Q: The target is the UPF0201 protein E6K85_03430 from Nitrososphaerota, or possibly one domain of it.

Target sequence: MRHSKGVAQGGQGQLKKPAISSPIELKVEAPVNPSEDPQKVIDAIANIVERCSPEFRYGSRVVGRAAGSEPLWVLYEQVRSRSAMGVLRRTLLDNRAGDSTWFLLNKQAATAGIAAVIDEEQESPLGPIRVTISCEELDSLIDWLVPEA

Starting minibinder: NKENRFLTMGSFFRILHDYFKGDDDLNAEAIKYLMETKGIGPAADFEKVTEKELRELIKEFLKEKSQ

The two are predicted to dock like this:
Amino acid sequence: MRHSKGVAQGGQGQLKKPAISSPIELKVEAPVNPSEDPQKVIDAIANIVERCSPEFRYGSRVVGRAAGSEPLWVLYEQVRSRSAMGVLRRTLLDNRAGDSTWFLLNKQAATAGIAAVIDEEQESPLGPIRVTISCEELDSLIDWLVPEA
Amino acid sequence: NKENRFLTMGSFFRILHDYFKGDDDLNAEAIKYLMETKGIGPAADFEKVTEKELRELIKEFLKEKSQ
């Protein structure tokens, strides 16, 4: 006799979720230069980090916040398809501080729907998108997002 | 000689910004063409392309778009 509790939720195709019980919090921000359309920056962020409700604030930047792992799904898929897992993993580990880490994306690539992880702000001439991740189980979250090769 | 310099991610995006200044939609289309259709990137693939070659690829993009 087979127990029904052994029926896994697996096989959901490309939708893999981390085995984490702690809340995941995301903050996203990017500068808006005087020559830029704030709505284009909002759209760029929304292309990469879903459900973060990006808003133009303070006359100078877009800010968004999200919870859970689903806002990371575009990034999850793209670092795999673009062979960028190693770069992102190194960055997340280097930037750890307590329960938080952060990384940068090229803003222009994001306008095209491309998650391009960068090491330095000057790799995004119009300023970077900064993504901050906070989670008490941060190491497990990093291992889910960008496991060791 | 700067035009023979291999790309970095920063110089790739700076060249595209300068080339398409004032037309953010066309810039995004060019980025998509170069990175998705032509496969420029990840970082190792940037380093295989010179700035001169990038400008040639931008011209190719514009030719294909006009067709």

A: Every structure and every effect on binding here is a computational judgment from a predicted interface, not a measurement.

Q: What would you expect N27H to do to the strength of binding, if anything?

A: Probably weaken it greatly. The binder's Asn27, on helix 2, only grazes the target's Gln108. With histidine there, the complex has no reliable predicted arrangement, and such a faint original contact doesn't explain why. The starting design remains the running best.

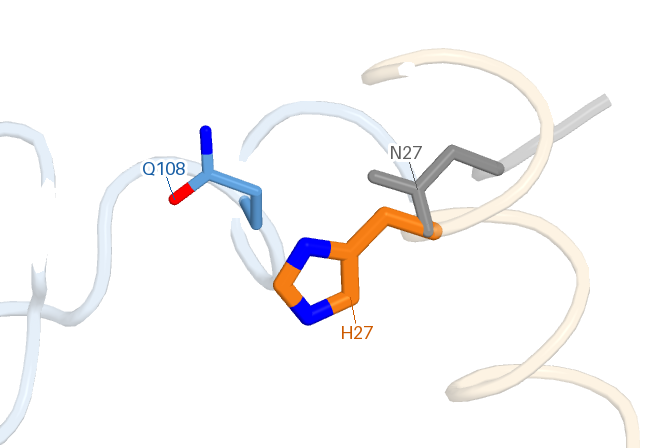
N27H beside the target's Gln108, with the old side chain in gray, the new one in orange and target residues in blue. In every panel, a dashed line is a polar contact in that particular model; the text follows the consensus of the predictions, so the two can differ.

Q: Would K21G help or hurt the interaction with the target?

A: Hurt, and badly, by the prediction. Lys21 lies in a binder loop and makes no consistent target contact, yet the mutant cannot be placed with confidence. Glycine may loosen the connection between helices 1 and 2, though the contacts offer no evidence either way.

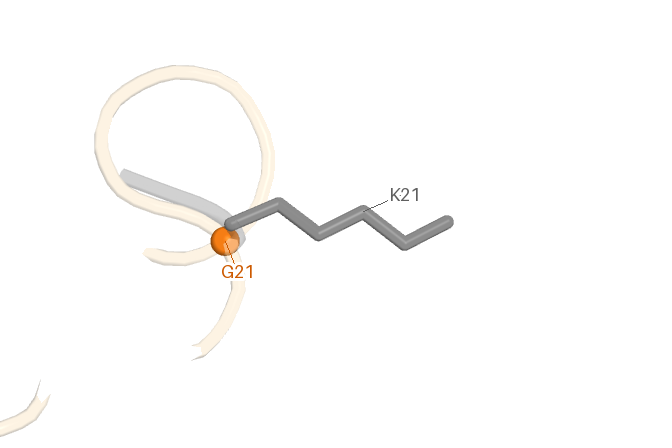
K21G laid onto the earlier design's pose, with no target residue near enough to draw.

Q: What's H17K likely to do to binding?

A: Likely diminish it sharply. His17, on the binder's helix 1, rests against the target's Leu126, and with lysine the binding mode becomes uncertain. A flexible, charged chain is plausibly a poorer partner for leucine than a flat ring is.

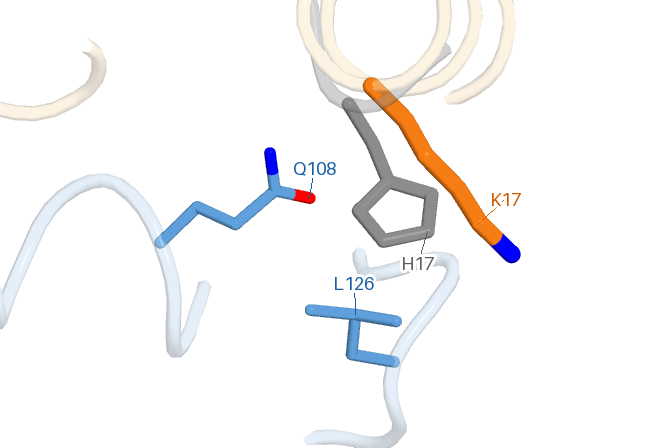
H17K laid onto the earlier design's pose, near the target's Gln108 and Leu126.

Q: Does F13V+M35F weaken the interaction between the binder and the target?

A: Yes, it is predicted to weaken it severely. Phe13, on helix 1, packs against the target's Asn106, Gln108, Ala109 and Pro125, and also has a backbone hydrogen bond with Gln108. Met35, on helix 2, lies against the target's Ile114. The mutant finds no convincing pose. Valine may be too short or the new phenylalanine too rigid, but their effects can't be separated.

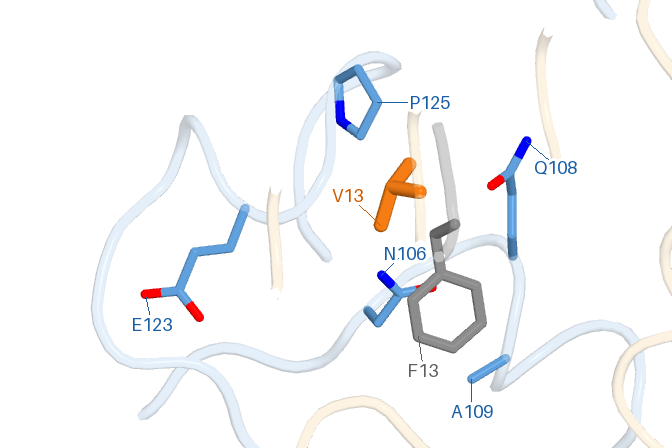
F13V with the target's Asn106, Gln108, Ala109, Glu123 and Pro125.

Q: Should F13K go into the affinity-maturation round?

A: No; it seems to undermine predicted binding heavily. Changing Phe13 alone is enough to leave the docking unresolved. Lysine puts a charge where the ring meets the target's Ala109 and Pro125, and it presumably cannot replace that broad nonpolar surface.

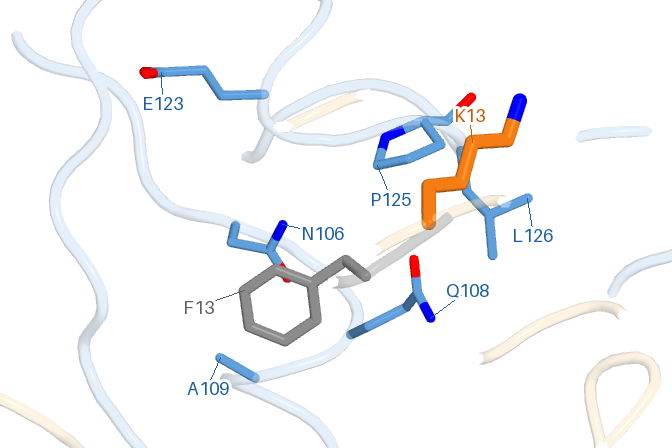
F13K laid onto the earlier design's pose, among the target's Asn106, Gln108, Ala109, Pro125 and Leu126.

Q: What happens to binding of the target when the binder carries M9F?

A: Binding probably deteriorates. Met9, on helix 1, leans on the target's Ile118, whereas the mutant has no dependable placement. Both residues are hydrophobic, so shape may be the issue: methionine can bend to fit where a stiff ring cannot.

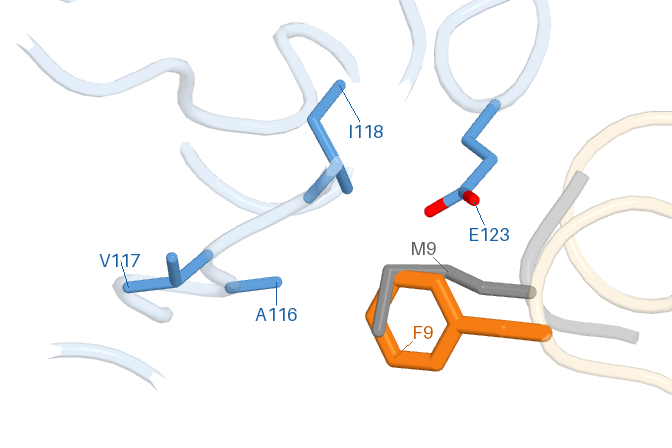
M9F near the target's Ala116, Val117, Ile118 and Glu123.

Q: What effect on binding strength would you expect from G10Y?

A: Probably a weakening. Gly10, on helix 1, just skims the target's loop at Gln122, Glu123 and Pro125. With tyrosine, the pose is in doubt. Having no side chain may be what lets the helix come so close to that loop.

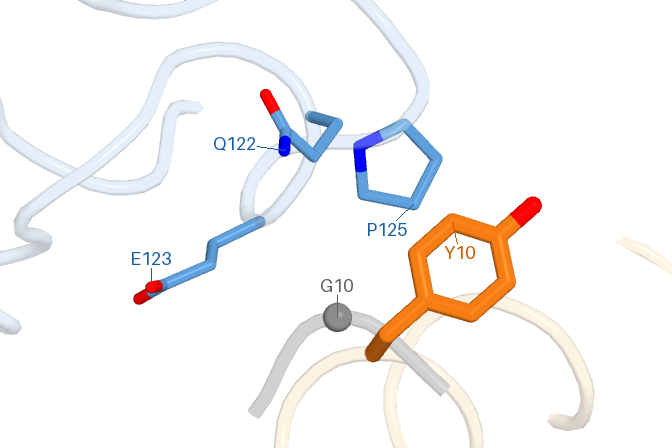
G10Y facing the target's Gln122, Glu123 and Pro125.

Q: Would F13L+A28G help or hurt?

A: It is expected to hurt a great deal. Leucine replaces the ring that sits on the target's Ala109 and Pro125, while glycine removes the methyl group that Ala28, on helix 2, sets against the target's Thr111 and Ala112. No trustworthy complex emerges, and this mutant alone can't apportion the blame.

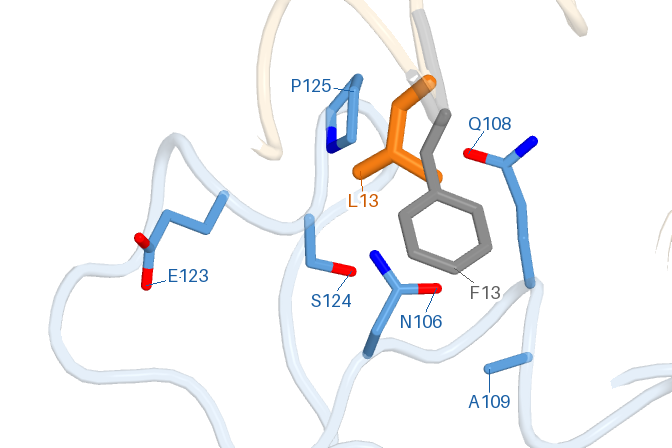
F13L laid onto the earlier design's pose, near the target's Asn106, Gln108, Ala109 and Pro125.

Q: What's P42G likely to do to binding?

A: Likely enhance it. Pro42, in the binder loop after helix 2, brushes the target's Arg82, and the glycine has no lasting target contact. Direct contact therefore doesn't account for the gain; a more flexible loop may let neighboring residues settle better. P42G is kept, and this mutant becomes the running best.

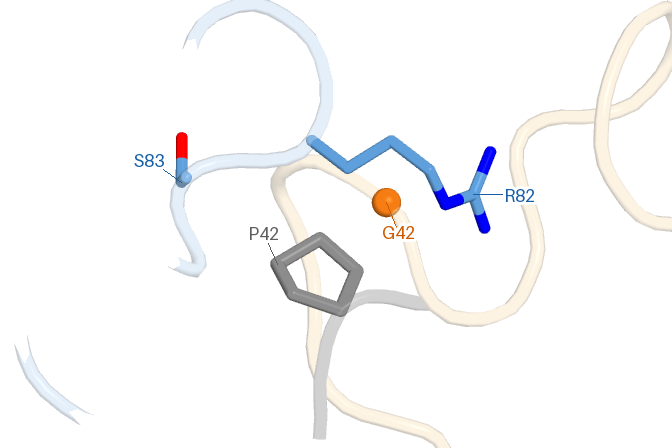
P42G near the target's Arg82 and Ser83.

Q: Does K32M weaken the interaction, compared with that running best?

A: Yes, the modelled interaction weakens. Lys32, on helix 2, lightly touches the target's Ala112 and Ile114; methionine keeps only the touch on Ala112. The binder's Met9 also loses the packing against the target's Glu123 that it has in the running best. The more hydrophobic side chain thus buys no extra packing here.

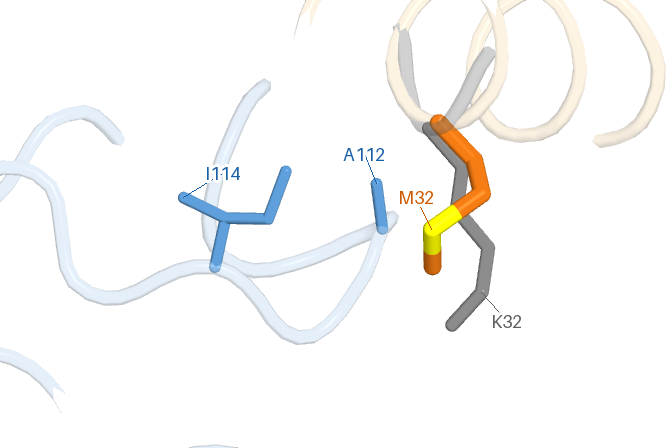
K32M beside the target's Ala112 and Ile114.

Q: Should A28G by itself go into the affinity-maturation round?

A: No; it is predicted to undermine binding drastically. Without the methyl group against the target's Thr111 and Ala112, the binder has no clear position. Glycine probably leaves a gap, and it also tends to destabilize helices.

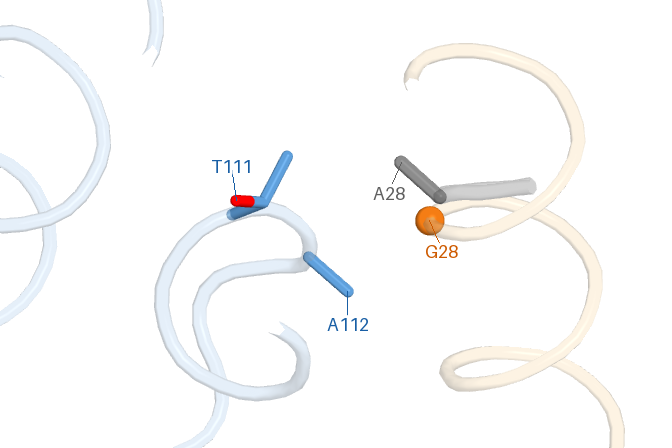
A28G opposite the target's Thr111 and Ala112.

Q: What happens to binding when the binder carries F13L on top of the running best?

A: Binding probably deteriorates steeply, again with no reliable pose. Leucine is hydrophobic too, so that property seems insufficient. Covering the target's surface from Asn106 across to Pro125 appears to take the breadth and flatness of an aromatic ring.

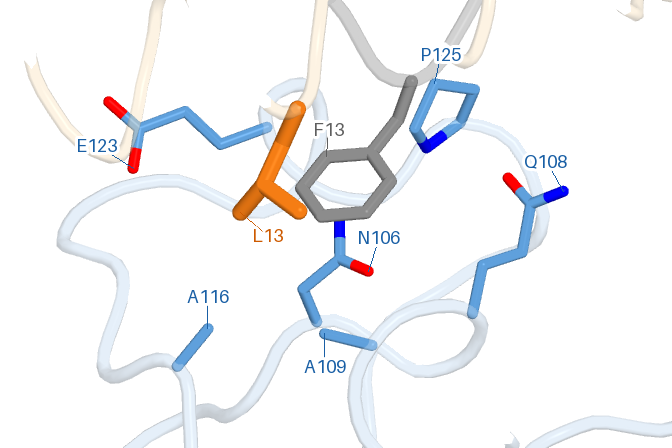
F13L with the target's Asn106, Gln108, Ala109, Ala116, Glu123 and Pro125.

Q: What would you expect M9F+K32L to do to the strength of binding?

A: Probably reduce it greatly. In the running best, Met9 packs against the target's Ile118 and Glu123, and Lys32 skirts its Ala112 and Ile114. The mutant's placement is uncertain. The result is consistent with the earlier losses from M9F and K32M, though leucine's own share is unknown.

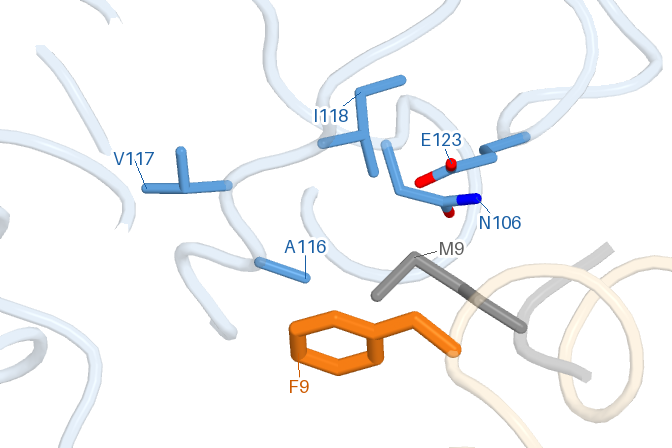
M9F near the target's Asn106, Ala116, Val117, Ile118 and Glu123.

Q: Would I40Q help or hurt the interaction?

A: Hurt considerably, as modelled. Ile40, in the loop after helix 2, makes only glancing contact with the target's Arg82, too little to explain why the glutamine mutant lacks a credible pose. The isoleucine may support the binder's own fold in a way a polar residue cannot.

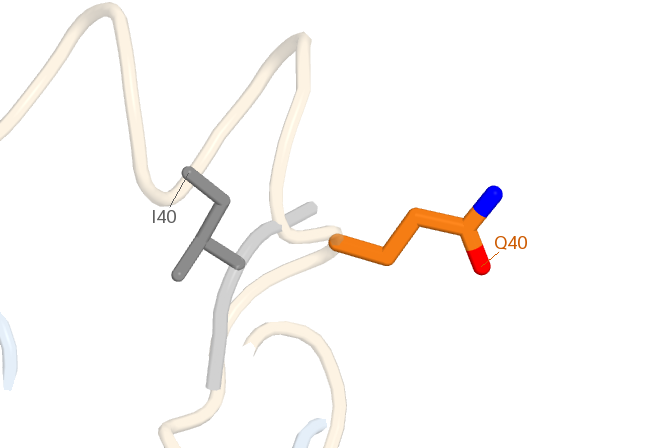
I40Q laid onto the earlier design's pose, with no target residue close enough to show.

Q: What's F13L+A28I likely to do to binding?

A: Likely diminish it by a wide margin, leaving the docking undetermined. Isoleucine adds branched bulk where Ala28 meets the target's Thr111 and Ala112. F13L is already very damaging alone, so all this shows about isoleucine is that it doesn't make up for the missing ring.

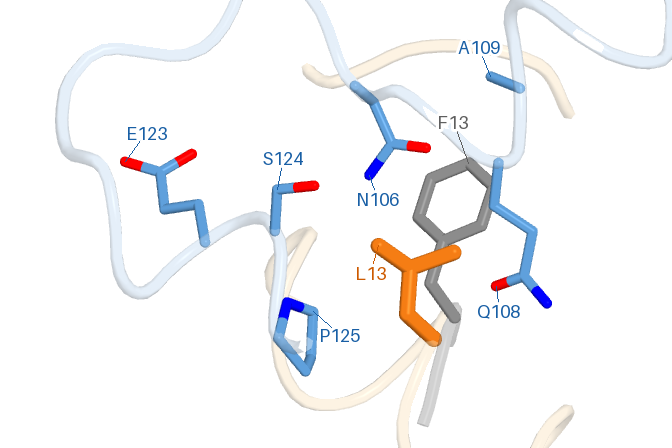
F13L surrounded by the target's Asn106, Gln108, Ala109, Glu123, Ser124 and Pro125.

Q: Does H17A+G41K weaken the interaction?

A: Yes, the prediction is a weaker interaction. Ala17 gives up the histidine's packing against the target's Leu126 and only grazes its Gln108. Binder loop position 41 brushes the target's Arg82 as either glycine or lysine. The lost packing could be responsible, but so could a positive charge near arginine or the loss of glycine's flexibility.

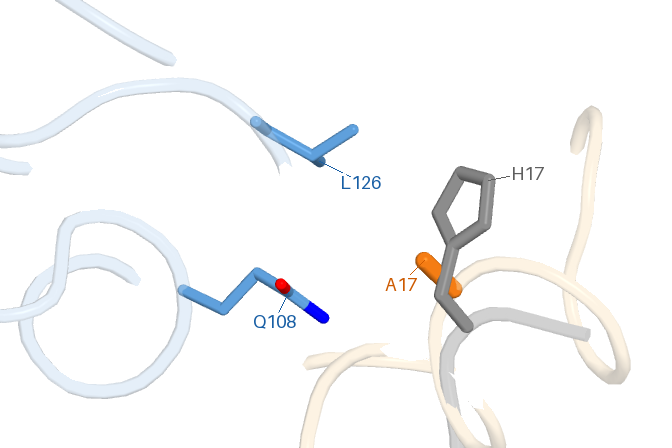
H17A near the target's Gln108 and Leu126.

Q: Should D24L go into the affinity-maturation round?

A: Yes; it seems to boost predicted binding. Asp24, on helix 2, has no stable target contact, whereas leucine nestles against the target's Glu36, Lys40, Val41 and Thr111. It probably suits the valine and the nonpolar parts of the other side chains, and it removes a negative charge near Glu36.

Elsewhere, the binder's His17 gains packing with the target's Pro125, Asp25 packs against Lys40, and Asn27 forms a hydrogen bond with Gln108. The binder's Met9 lets go of Glu123, and its own Glu36 stops packing against Ile114. D24L joins P42G in the running best.

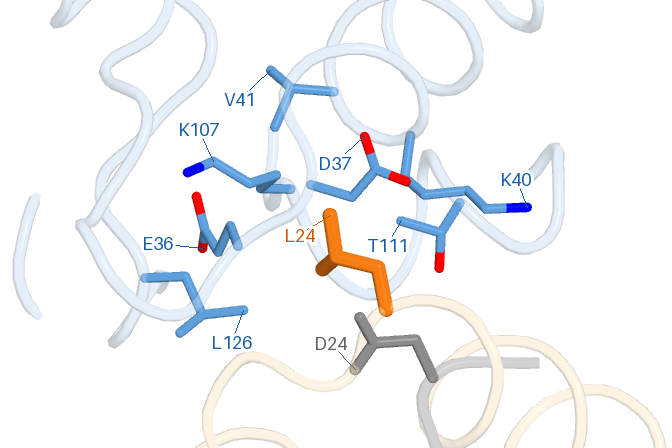
D24L among the target's Glu36, Asp37, Lys40, Val41, Lys107, Thr111 and Leu126.

Q: What happens to binding when the binder carries A28F?

A: Binding probably deteriorates dramatically. Alanine's close contact with the target's Thr111 and Ala112 gives way to a complex with no settled arrangement. Taken with A28G, this suggests a shallow space that a methyl group fills and a ring overcrowds.

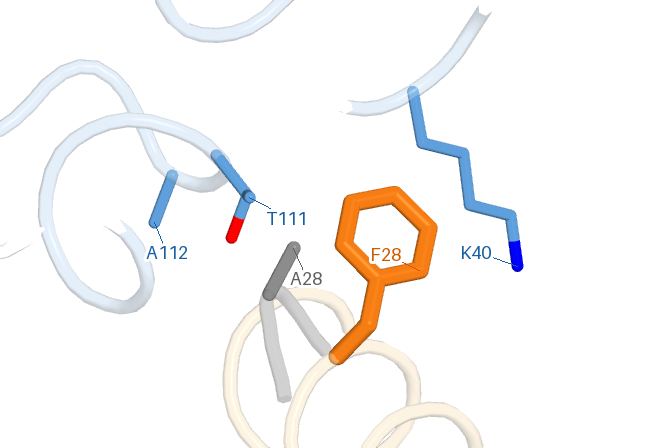
A28F near the target's Lys40, Thr111 and Ala112.

Q: What would you expect S11A+N27H to do to the strength of binding?

A: Probably strengthen it. Position 11, on helix 1, has no regular target contact as serine or alanine. His27 keeps both the packing and the hydrogen bond that Asn27 has with the target's Gln108. The binder's Ala28 gains a backbone hydrogen bond with Thr111 but loses its packing against Ala112, and its Phe46 now meets Ile114.

Alanine may steady helix 1, but neither mutation can be credited separately. N27H is strongly unfavorable in the starting design, so its effect seems to depend on the rest of the binder. Both mutations are kept.

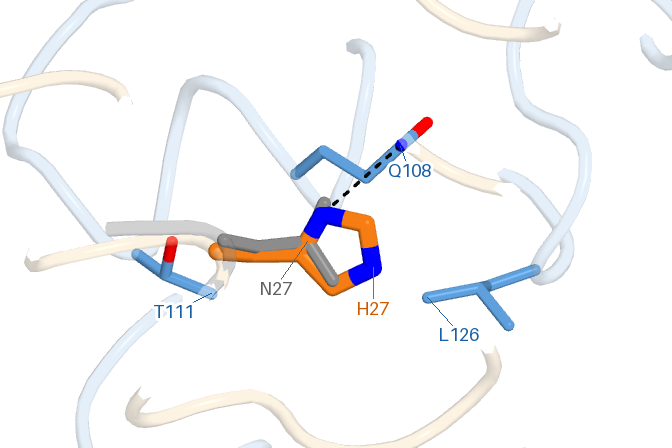
N27H with the target's Gln108, Thr111 and Leu126.

Q: Which design is best overall?

A: The one carrying S11A+D24L+N27H+P42G. It is predicted to bind far better than the start, and its interface is modelled with confidence.

Final sequence: NKENRFLTMGAFFRILHDYFKGDLDLHAEAIKYLMETKGIGGAADFEKVTEKELRELIKEFLKEKSQ

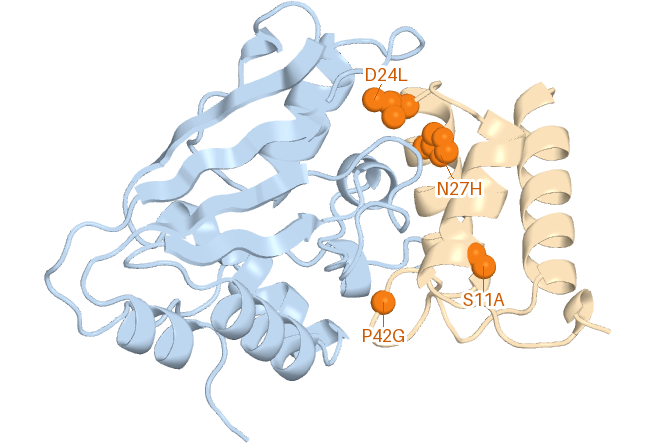
The whole final complex, with the target in pale blue, the binder in pale orange and the side chains that differ from the start as orange spheres.

Q: What does this target want from a binder?

A: The predictions favor a broad aromatic ring at binder position 13, covering the target's Asn106, Gln108, Ala109 and Pro125, with His17 alongside on Pro125 and Leu126.

On helix 2, they favor leucine at 24 for the patch around the target's Val41, and something as small as alanine at 28 against Thr111. The binder's Asp25 forms a salt bridge with Lys40, and position 27 offers Gln108 a hydrogen-bonding side chain, with histidine favored only alongside the other retained mutations. The binder's Ile31, Lys32, Met35 and Phe46 complete the packing over the target's Gln108, Ala112 and Ile114. In the loop, glycine is preferred to proline at 42, and the Gly41 backbone forms a hydrogen bond with the target's Arg82.

The predictions argue against leucine or lysine at 13, lysine at 17, glycine or phenylalanine at 28, methionine at 32, and the rings tried at 9 and 10. They also favor keeping Lys21 and Ile40, which hardly meet the target and may matter through the binder's own shape.